The target was the (S)-ureidoglycine aminohydrolase cupin domain-containing protein from Burkholderiales.

Target sequence: MSIQKLESSSVAPTHTLPDWGAVGLPLGEPVCQLRGQKMVLPLNNQPEVGLWECSPGRFRRQVVSAETMHVLSGDAVFTPDGGAPVALCQGDVYFFPANTTGEWEIRSTMRKVYVLFKQD

Starting nanobody, numbered sequentially rather than by an antibody scheme: DVQLVESGGGLVQAGGSLRVSCAASGRTSSIKIMGWFRQAPGKEREFVAAIVWSDGTTYYADSVKGRFTISRDSAKNTVYLQMNSLKPEDTAVYYCAASNDSRLYLFKGPSFYDYWGQGTQVTVSS

Backbone model:
Amino acid sequence: MSIQKLESSSVAPTHTLPDWGAVGLPLGEPVCQLRGQKMVLPLNNQPEVGLWECSPGRFRRQVVSAETMHVLSGDAVFTPDGGAPVALCQGDVYFFPANTTGEWEIRSTMRKVYVLFKQD
Amino acid sequence: DVQLVESGGGLVQAGGSLRVSCAASGRTSSIKIMGWFRQAPGKEREFVAAIVWSDGTTYYADSVKGRFTISRDSAKNTVYLQMNSLKPEDTAVYYCAASNDSRLYLFKGPSFYDYWGQGTQVTVSS
């Protein structure tokens, strides 16, 4: 297998990203619209690496897997259930532990590179 | 490494009921959510219903809420879609889908699902 690349990840226009649909667990309007591009990896795709882009809105996050996020653009706040809000800013890297639940507020269209550590 | 096989489709009169099922086989222990999508001729594949495998939480598209019920038999790795009060608008190929992905906020999008069945035709006549 050769070296794999996500081309132009920080600058690719939104309309060029595959449509991932509306968020499933919205908290009112506007309803976030998702786009993304998974890197095609050999052998079971573990971990999963890709691009994720989300339009403004609020929704609930329930994710069993741990996830590392590098914010390429936009801004958002994540409030863990029972915890204090965390601002996500362009340029920073965040690690979300396994079983992190809470609420996203996407304030401006946010794009991230992510690494999702899927459980086997 | 996961195979999905739908069954139970057919022709039914408007107002009638039909149950479709989907048996999962292979490496099924990693499945986090299963669901149903449908595609009518000339339209895009649309979300119908989903069930979270760990706790049985269910989600439905607004167009089927109150008429369709998704359920599971975890011992058989099988999901069911009970379709009541069927309308001609429900005519479509119904696809079973499964995902190992724990990002549950993605469940309405087809891209969330890693495994798909071949589909089963449901036709509702007036």

All structures and effects on binding were predicted from computer models of the complex, not measured.

The first mutant combined F107G and K108M in the binder's CDR3, and its predicted affinity fell sharply. In the parent, here the starting nanobody, F107 lay against target G24 and L25, and K108 also rested on G24. The mutant could not be placed reliably on the target. Glycine removed an aromatic ring and probably loosened the backbone, although its effect could not be separated from that of the methionine.

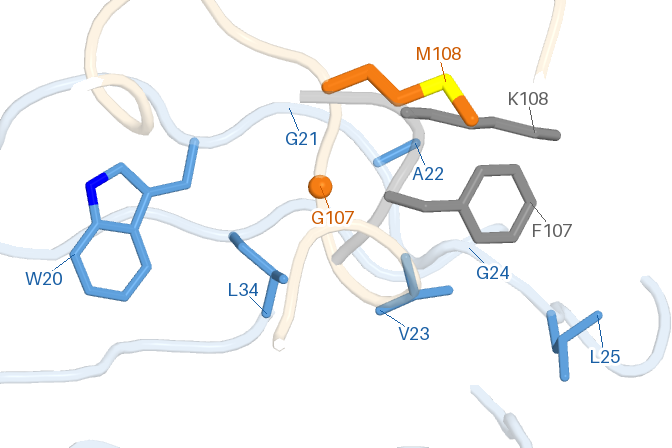
F107G and K108M near target G24 and L25, with old side chains in gray, new ones in orange and target residues in blue. Here and below, any dashes link polar atoms that lie close in one sampled model; the description keeps to bonds found in a majority of the models.

S102F with R103E, also in CDR3, was predicted to be strongly deleterious. Binder S102 had touched target V64 and hydrogen-bonded to S65. Binder R103, though near the target's positive K38, had formed a salt bridge with E48, hydrogen-bonded to Y114, and packed against V63, Y114 and L116. No dependable model of the new complex emerged, but phenylalanine lacks serine's hydroxyl, and glutamate would be expected to repel target E48.

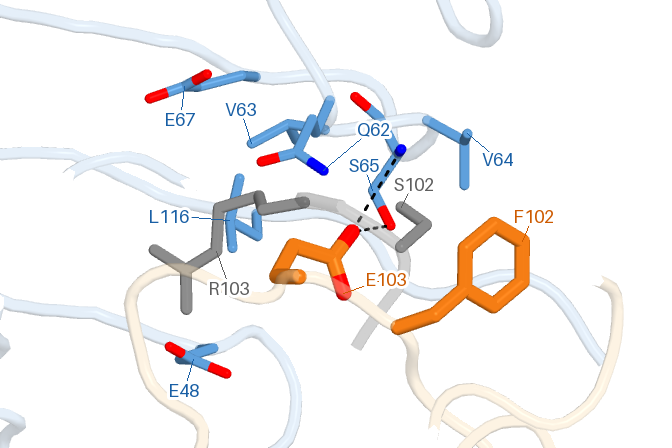
S102F and R103E with target E48, V63, V64, S65 and L116.

The next mutant, R103W with L106F, was predicted to bind far worse. Tryptophan could not replace arginine's salt bridge, while phenylalanine enlarged a CDR3 residue that had only grazed target W20 and L34. With the mutant's binding geometry uncertain, either mutation could have been responsible.

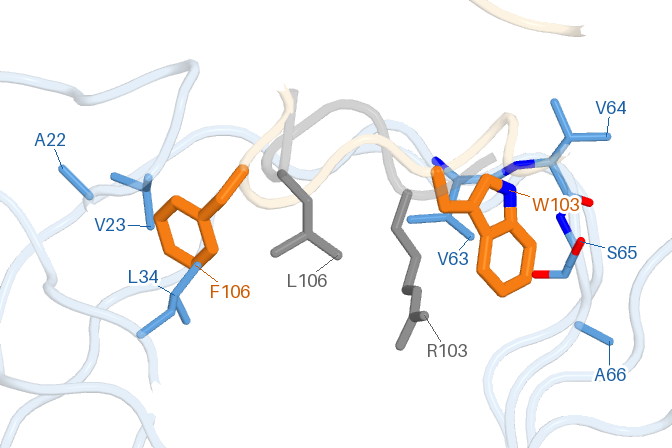
R103W and L106F laid onto the parent's pose, near target A22, L34, V63 and S65.

With G109Q alone, predicted affinity dropped steeply. This CDR3 glycine had made only glancing contact with target W20, and the mutant had no convincing placement, so the contacts offered no explanation. Glycine can adopt backbone angles that are costly for other residues, which may have mattered in this particular parent.

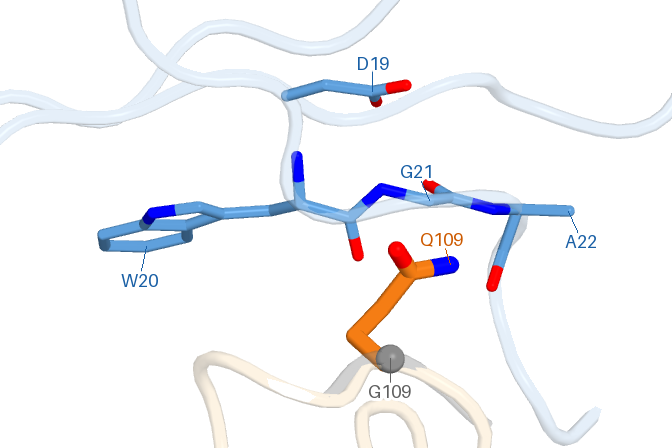
G109Q superimposed on the parent's pose beside target W20, G21 and A22.

Y59W in CDR2, together with R103S, was predicted to be highly deleterious. Binder Y59 had leaned on target L25, and tryptophan put a larger ring in that position. Serine was too short to reproduce arginine's reach to target E48 and Y114. Both were plausible costs, but there was no reliable complex in which to examine them.

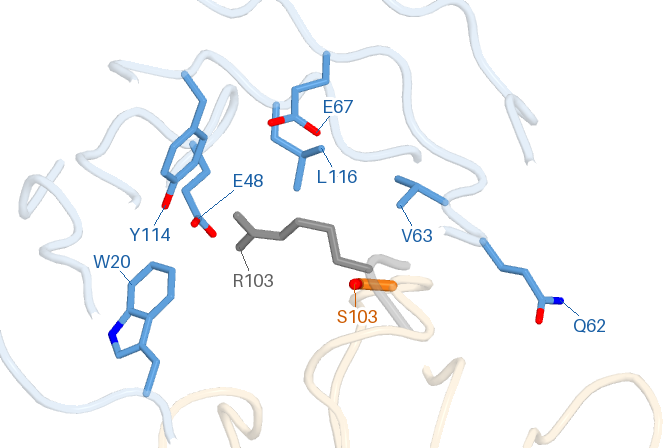
R103S laid onto the parent's pose among target E48, V63, Y114 and L116.

The G109M mutant was predicted to bind worse. Methionine packed against target W20, which glycine had only brushed, and binder L104 gained contact with target Q62. However, the hydrogen bonds from binder S102 and R103 to the side chains of target S65 and Y114 disappeared, as did the contact of binder Y105 with target V63. The local gain apparently came at the expense of the fit elsewhere in CDR3.

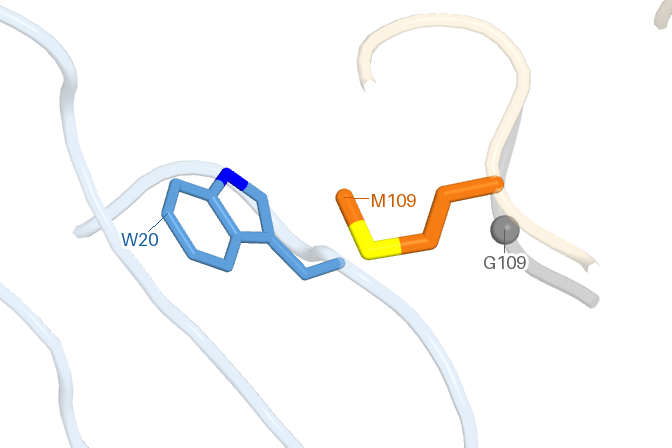
G109M beside target W20.

Pairing S102M with G109D lowered predicted affinity greatly, and no trustworthy binding arrangement was found. Methionine removed the hydroxyl that suited target S65, while aspartate placed a charge near target W20 and restricted the backbone. The share of each mutation remained unknown.

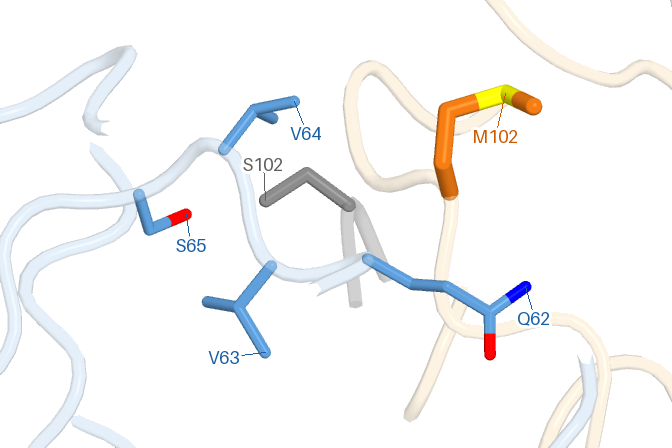
S102M alongside target Q62, V63, V64 and S65.

G109Y was predicted to be severely deleterious. The mutant's position on the target was unresolved, so it could only be inferred that a rigid ring fitted poorly where glycine had sat. Having target W20 nearby was not enough to make an aromatic residue favorable.

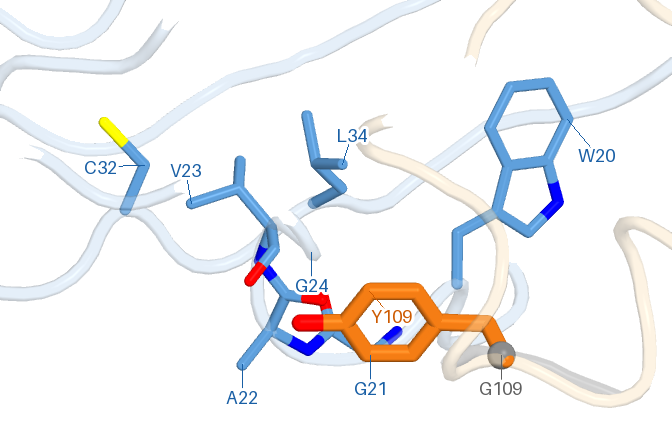
G109Y overlaid on the parent's pose near target W20, G21, A22 and L34.

K32N in CDR1 and V52I in CDR2 together raised predicted affinity, and this mutant became the parent. Neither original residue had contacted the target consistently, whereas N32 just reached target V64 and I52 just reached target Q62. The clearer changes were in CDR3. Binder S102 exchanged its hydrogen bond to the backbone of target S65 for a backbone-to-backbone bond with V64 and packed against S65, while binder L104 settled against target Q62. One or both mutations may have helped seat CDR3 along this stretch of the target.

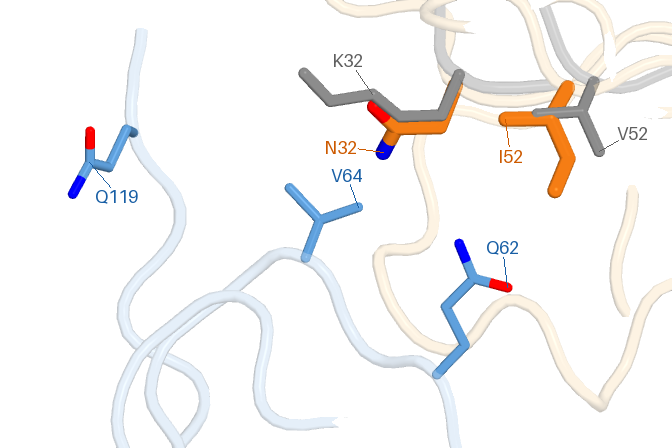
K32N and V52I with target Q62 and V64.

Adding I33M in CDR1 and G109Q was predicted to be beneficial, and both were carried forward. Neither isoleucine nor methionine at position 33 made lasting contact with the target. Glutamine, unlike the glycine it replaced, packed against target G21 and hydrogen-bonded to the backbone of A22, a natural role for a side-chain amide. The same G109Q had been strongly disfavored in the starting nanobody. Its effect therefore seemed to depend on I33M, on the inherited K32N and V52I, or on some combination of them.

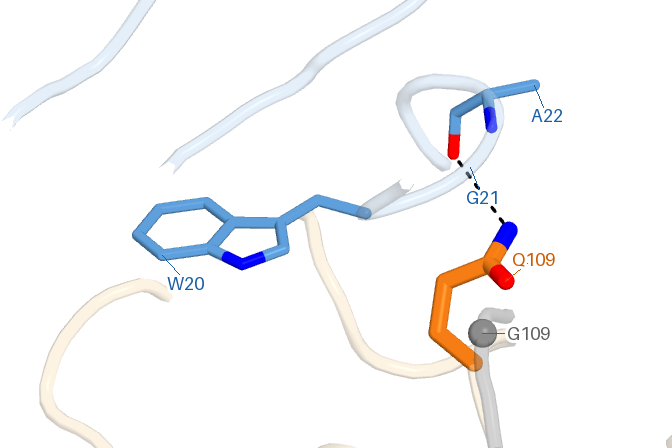
G109Q next to target W20, G21 and A22.

R103D caused a large fall in predicted affinity and left no credible docked structure. In the parent, arginine had packed against target W20, V63 and L116 while bonding to E48 and Y114. Aspartate offered little nonpolar surface and carried the same charge as target E48, which probably made it a poor match on both counts.

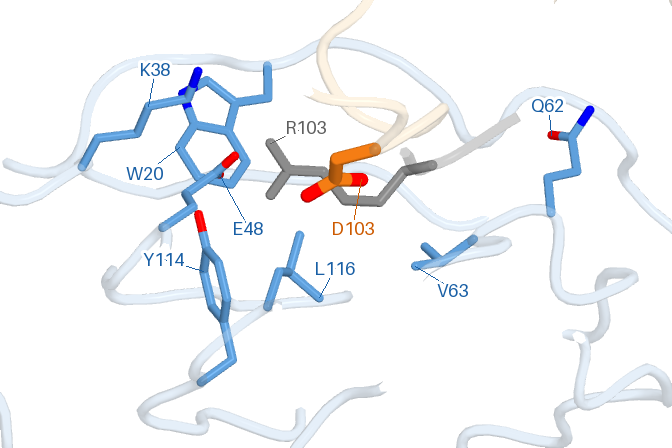
R103D among target W20, K38, E48, V63, Y114 and L116.

The CDR1 mutant carrying N32K and M33A was predicted to bind much worse. Restoring lysine removed the light touch on target V64, and position 33 still had no stable contact. Elsewhere, binder R103 lost its packing against target W20, binder Q109 gained contact with that ring, and binder S102 regained its bond to the backbone of target S65. These modest changes did not explain so large a loss. Possibly the two CDR1 residues had supported the shape of the binding loops from within the nanobody.

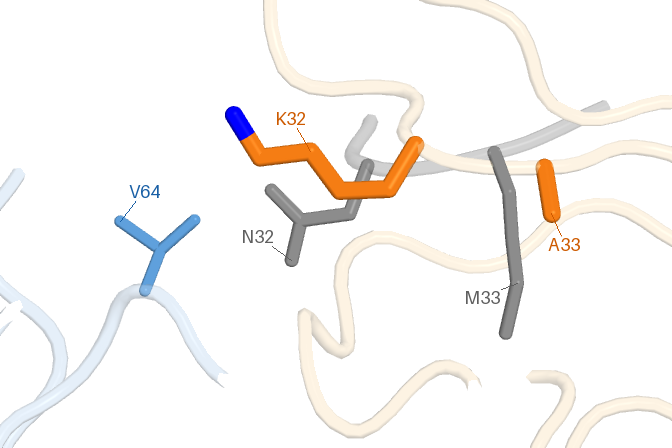
N32K and M33A with target V64.

Predicted affinity fell a long way with Y59E. In this parent, the tyrosine had both packed against target L25 and hydrogen-bonded to Q62, and glutamate kept neither interaction. A salt bridge between binder D101 and target K38 also vanished, although binder Q109 gained contact with target W20. A shorter, charged side chain was presumably a poor substitute for a ring lying against leucine.

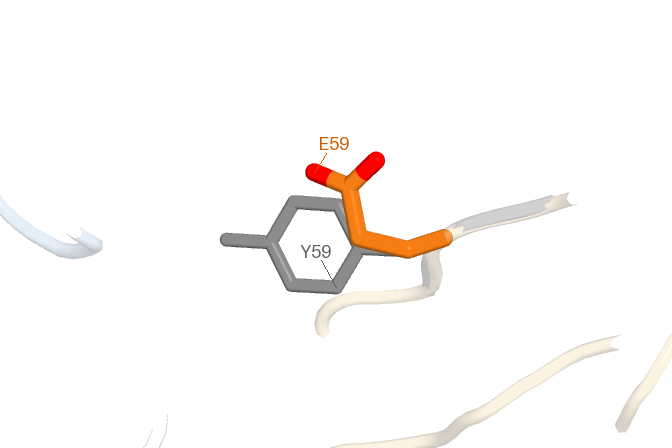
Y59E, with the parent laid onto the mutant's pose and no target residue close enough to be drawn.

S99M in CDR3 was predicted to improve binding and was kept in the new parent. Neither serine nor methionine had a persistent contact with the target, so the interface did not account for the gain, and better packing within the binder was only a possibility. The salt bridge from binder D101 to target K38 was lost here too, which suggested that it was dispensable.

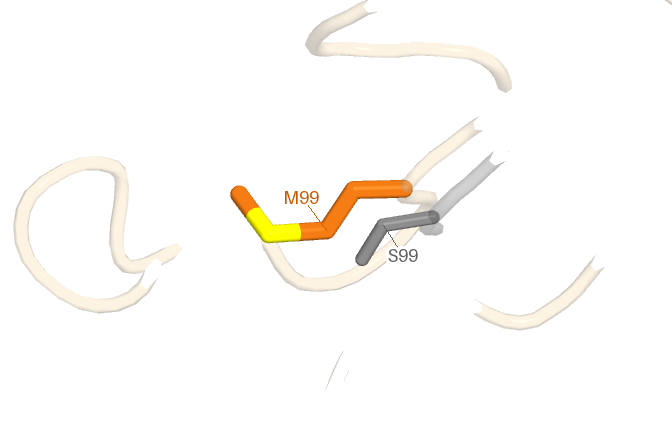
S99M, with no target residue near enough to be shown.

The R103Y mutant was predicted to bind worse than this parent. Tyrosine retained packing against target W20, V63 and L116, added packing against W52, E67 and Y114, and hydrogen-bonded to E67. Binder L106 also gained contact with target W20 and L34. Yet arginine's salt bridge to target E48 and hydrogen bond to Y114 were gone, and binder S102 no longer packed against target V64. The extra packing apparently did not repay those losses.

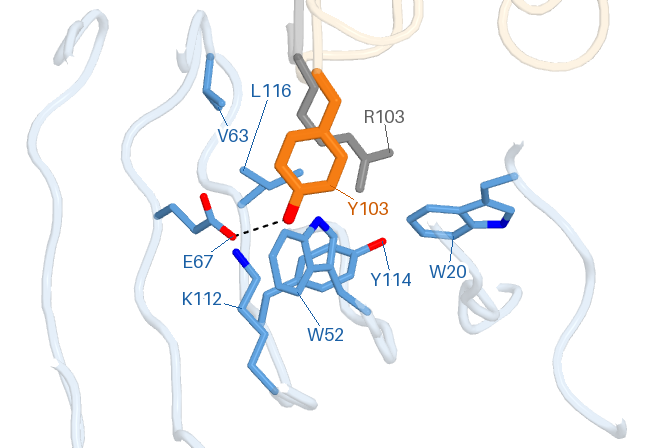
R103Y among target W20, W52, V63, E67, Y114 and L116.

Combining N32F with Q109K was predicted to be very deleterious, and the complex could not be modelled with confidence. Binder N32 had skimmed target V64, while Q109 had rested on target W20 and G21 and bonded to the backbone of A22. One neutral amide became a bulky ring and the other a positive charge, and either could have disturbed the fit.

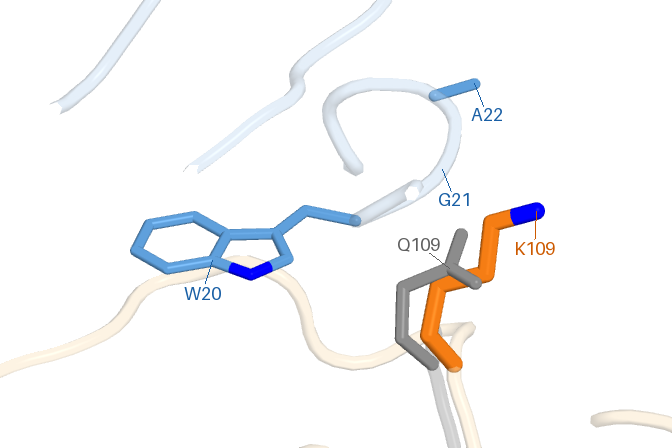
Q109K placed on the parent's pose beside target W20, G21 and A22.

With S102V and F112L, both in CDR3, predicted affinity fell sharply. Serine had packed against and hydrogen-bonded to target V64 and S65, but valine made only faint contact with Q62, V63 and V64. Leucine kept phenylalanine's contact with target W20 and added one with K38. The nanobody also shifted: its D101 gained hydrogen bonds to target S65 and its Y105 reached target V23, but its R103 lost contact with target W20 and the bond to Y114. A branched, nonpolar residue at 102 may have unseated the loop, though F112L could have contributed.

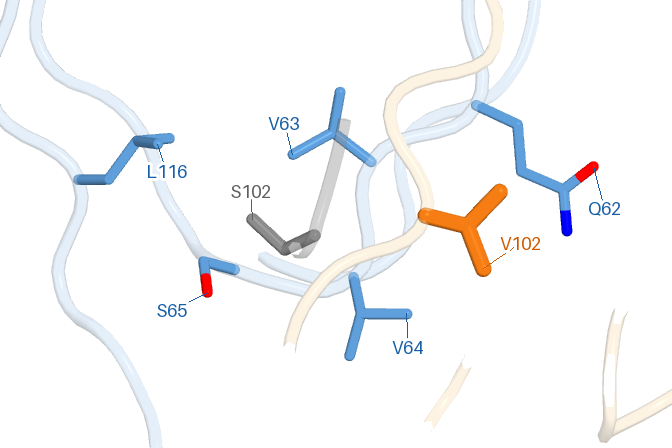
S102V near target Q62, V63, V64 and S65.

The best design overall was the parent established by S99M. It carried K32N, I33M, V52I, S99M and G109Q, had a confidently modelled interface, and was predicted to bind far better than the starting nanobody.

Final sequence: DVQLVESGGGLVQAGGSLRVSCAASGRTSSINMMGWFRQAPGKEREFVAAIIWSDGTTYYADSVKGRFTISRDSAKNTVYLQMNSLKPEDTAVYYCAAMNDSRLYLFKQPSFYDYWGQGTQVTVSS

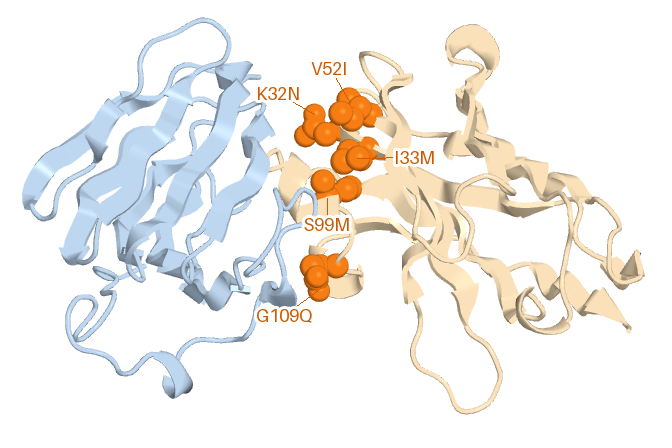
The whole final complex, with the target in pale blue, the binder in pale orange and the side chains that differ from the start as orange spheres.

For this target, the predictions favored an interface carried by CDR3, with the backbones of binder S102, L104 and Y105 hydrogen-bonded to those of target V64, Q62 and G24, respectively. At binder position 102 they favored a small, polar serine facing target S65, although alternatives appeared only in double mutants. At 103 they favored arginine, which combined nonpolar packing with bonds to target E48 and Y114. Binder Y105, never mutated, lay among target L34, F59, R61 and V63 and bonded to W52. Aromatic rings at binder positions 59 and 107 covered target L25, and another at 112 met target W20.

Around this core, the predictions favored glutamine at binder position 109 reaching the backbone of target A22, but only in designs that also carried N32, M33 and I52. They also favored methionine at 99, despite its lack of a steady target contact. They disfavored acidic residues at 59 or 103, trading arginine's polar bonds for aromatic packing, and enlarging residue 109 in the otherwise unchanged starting nanobody.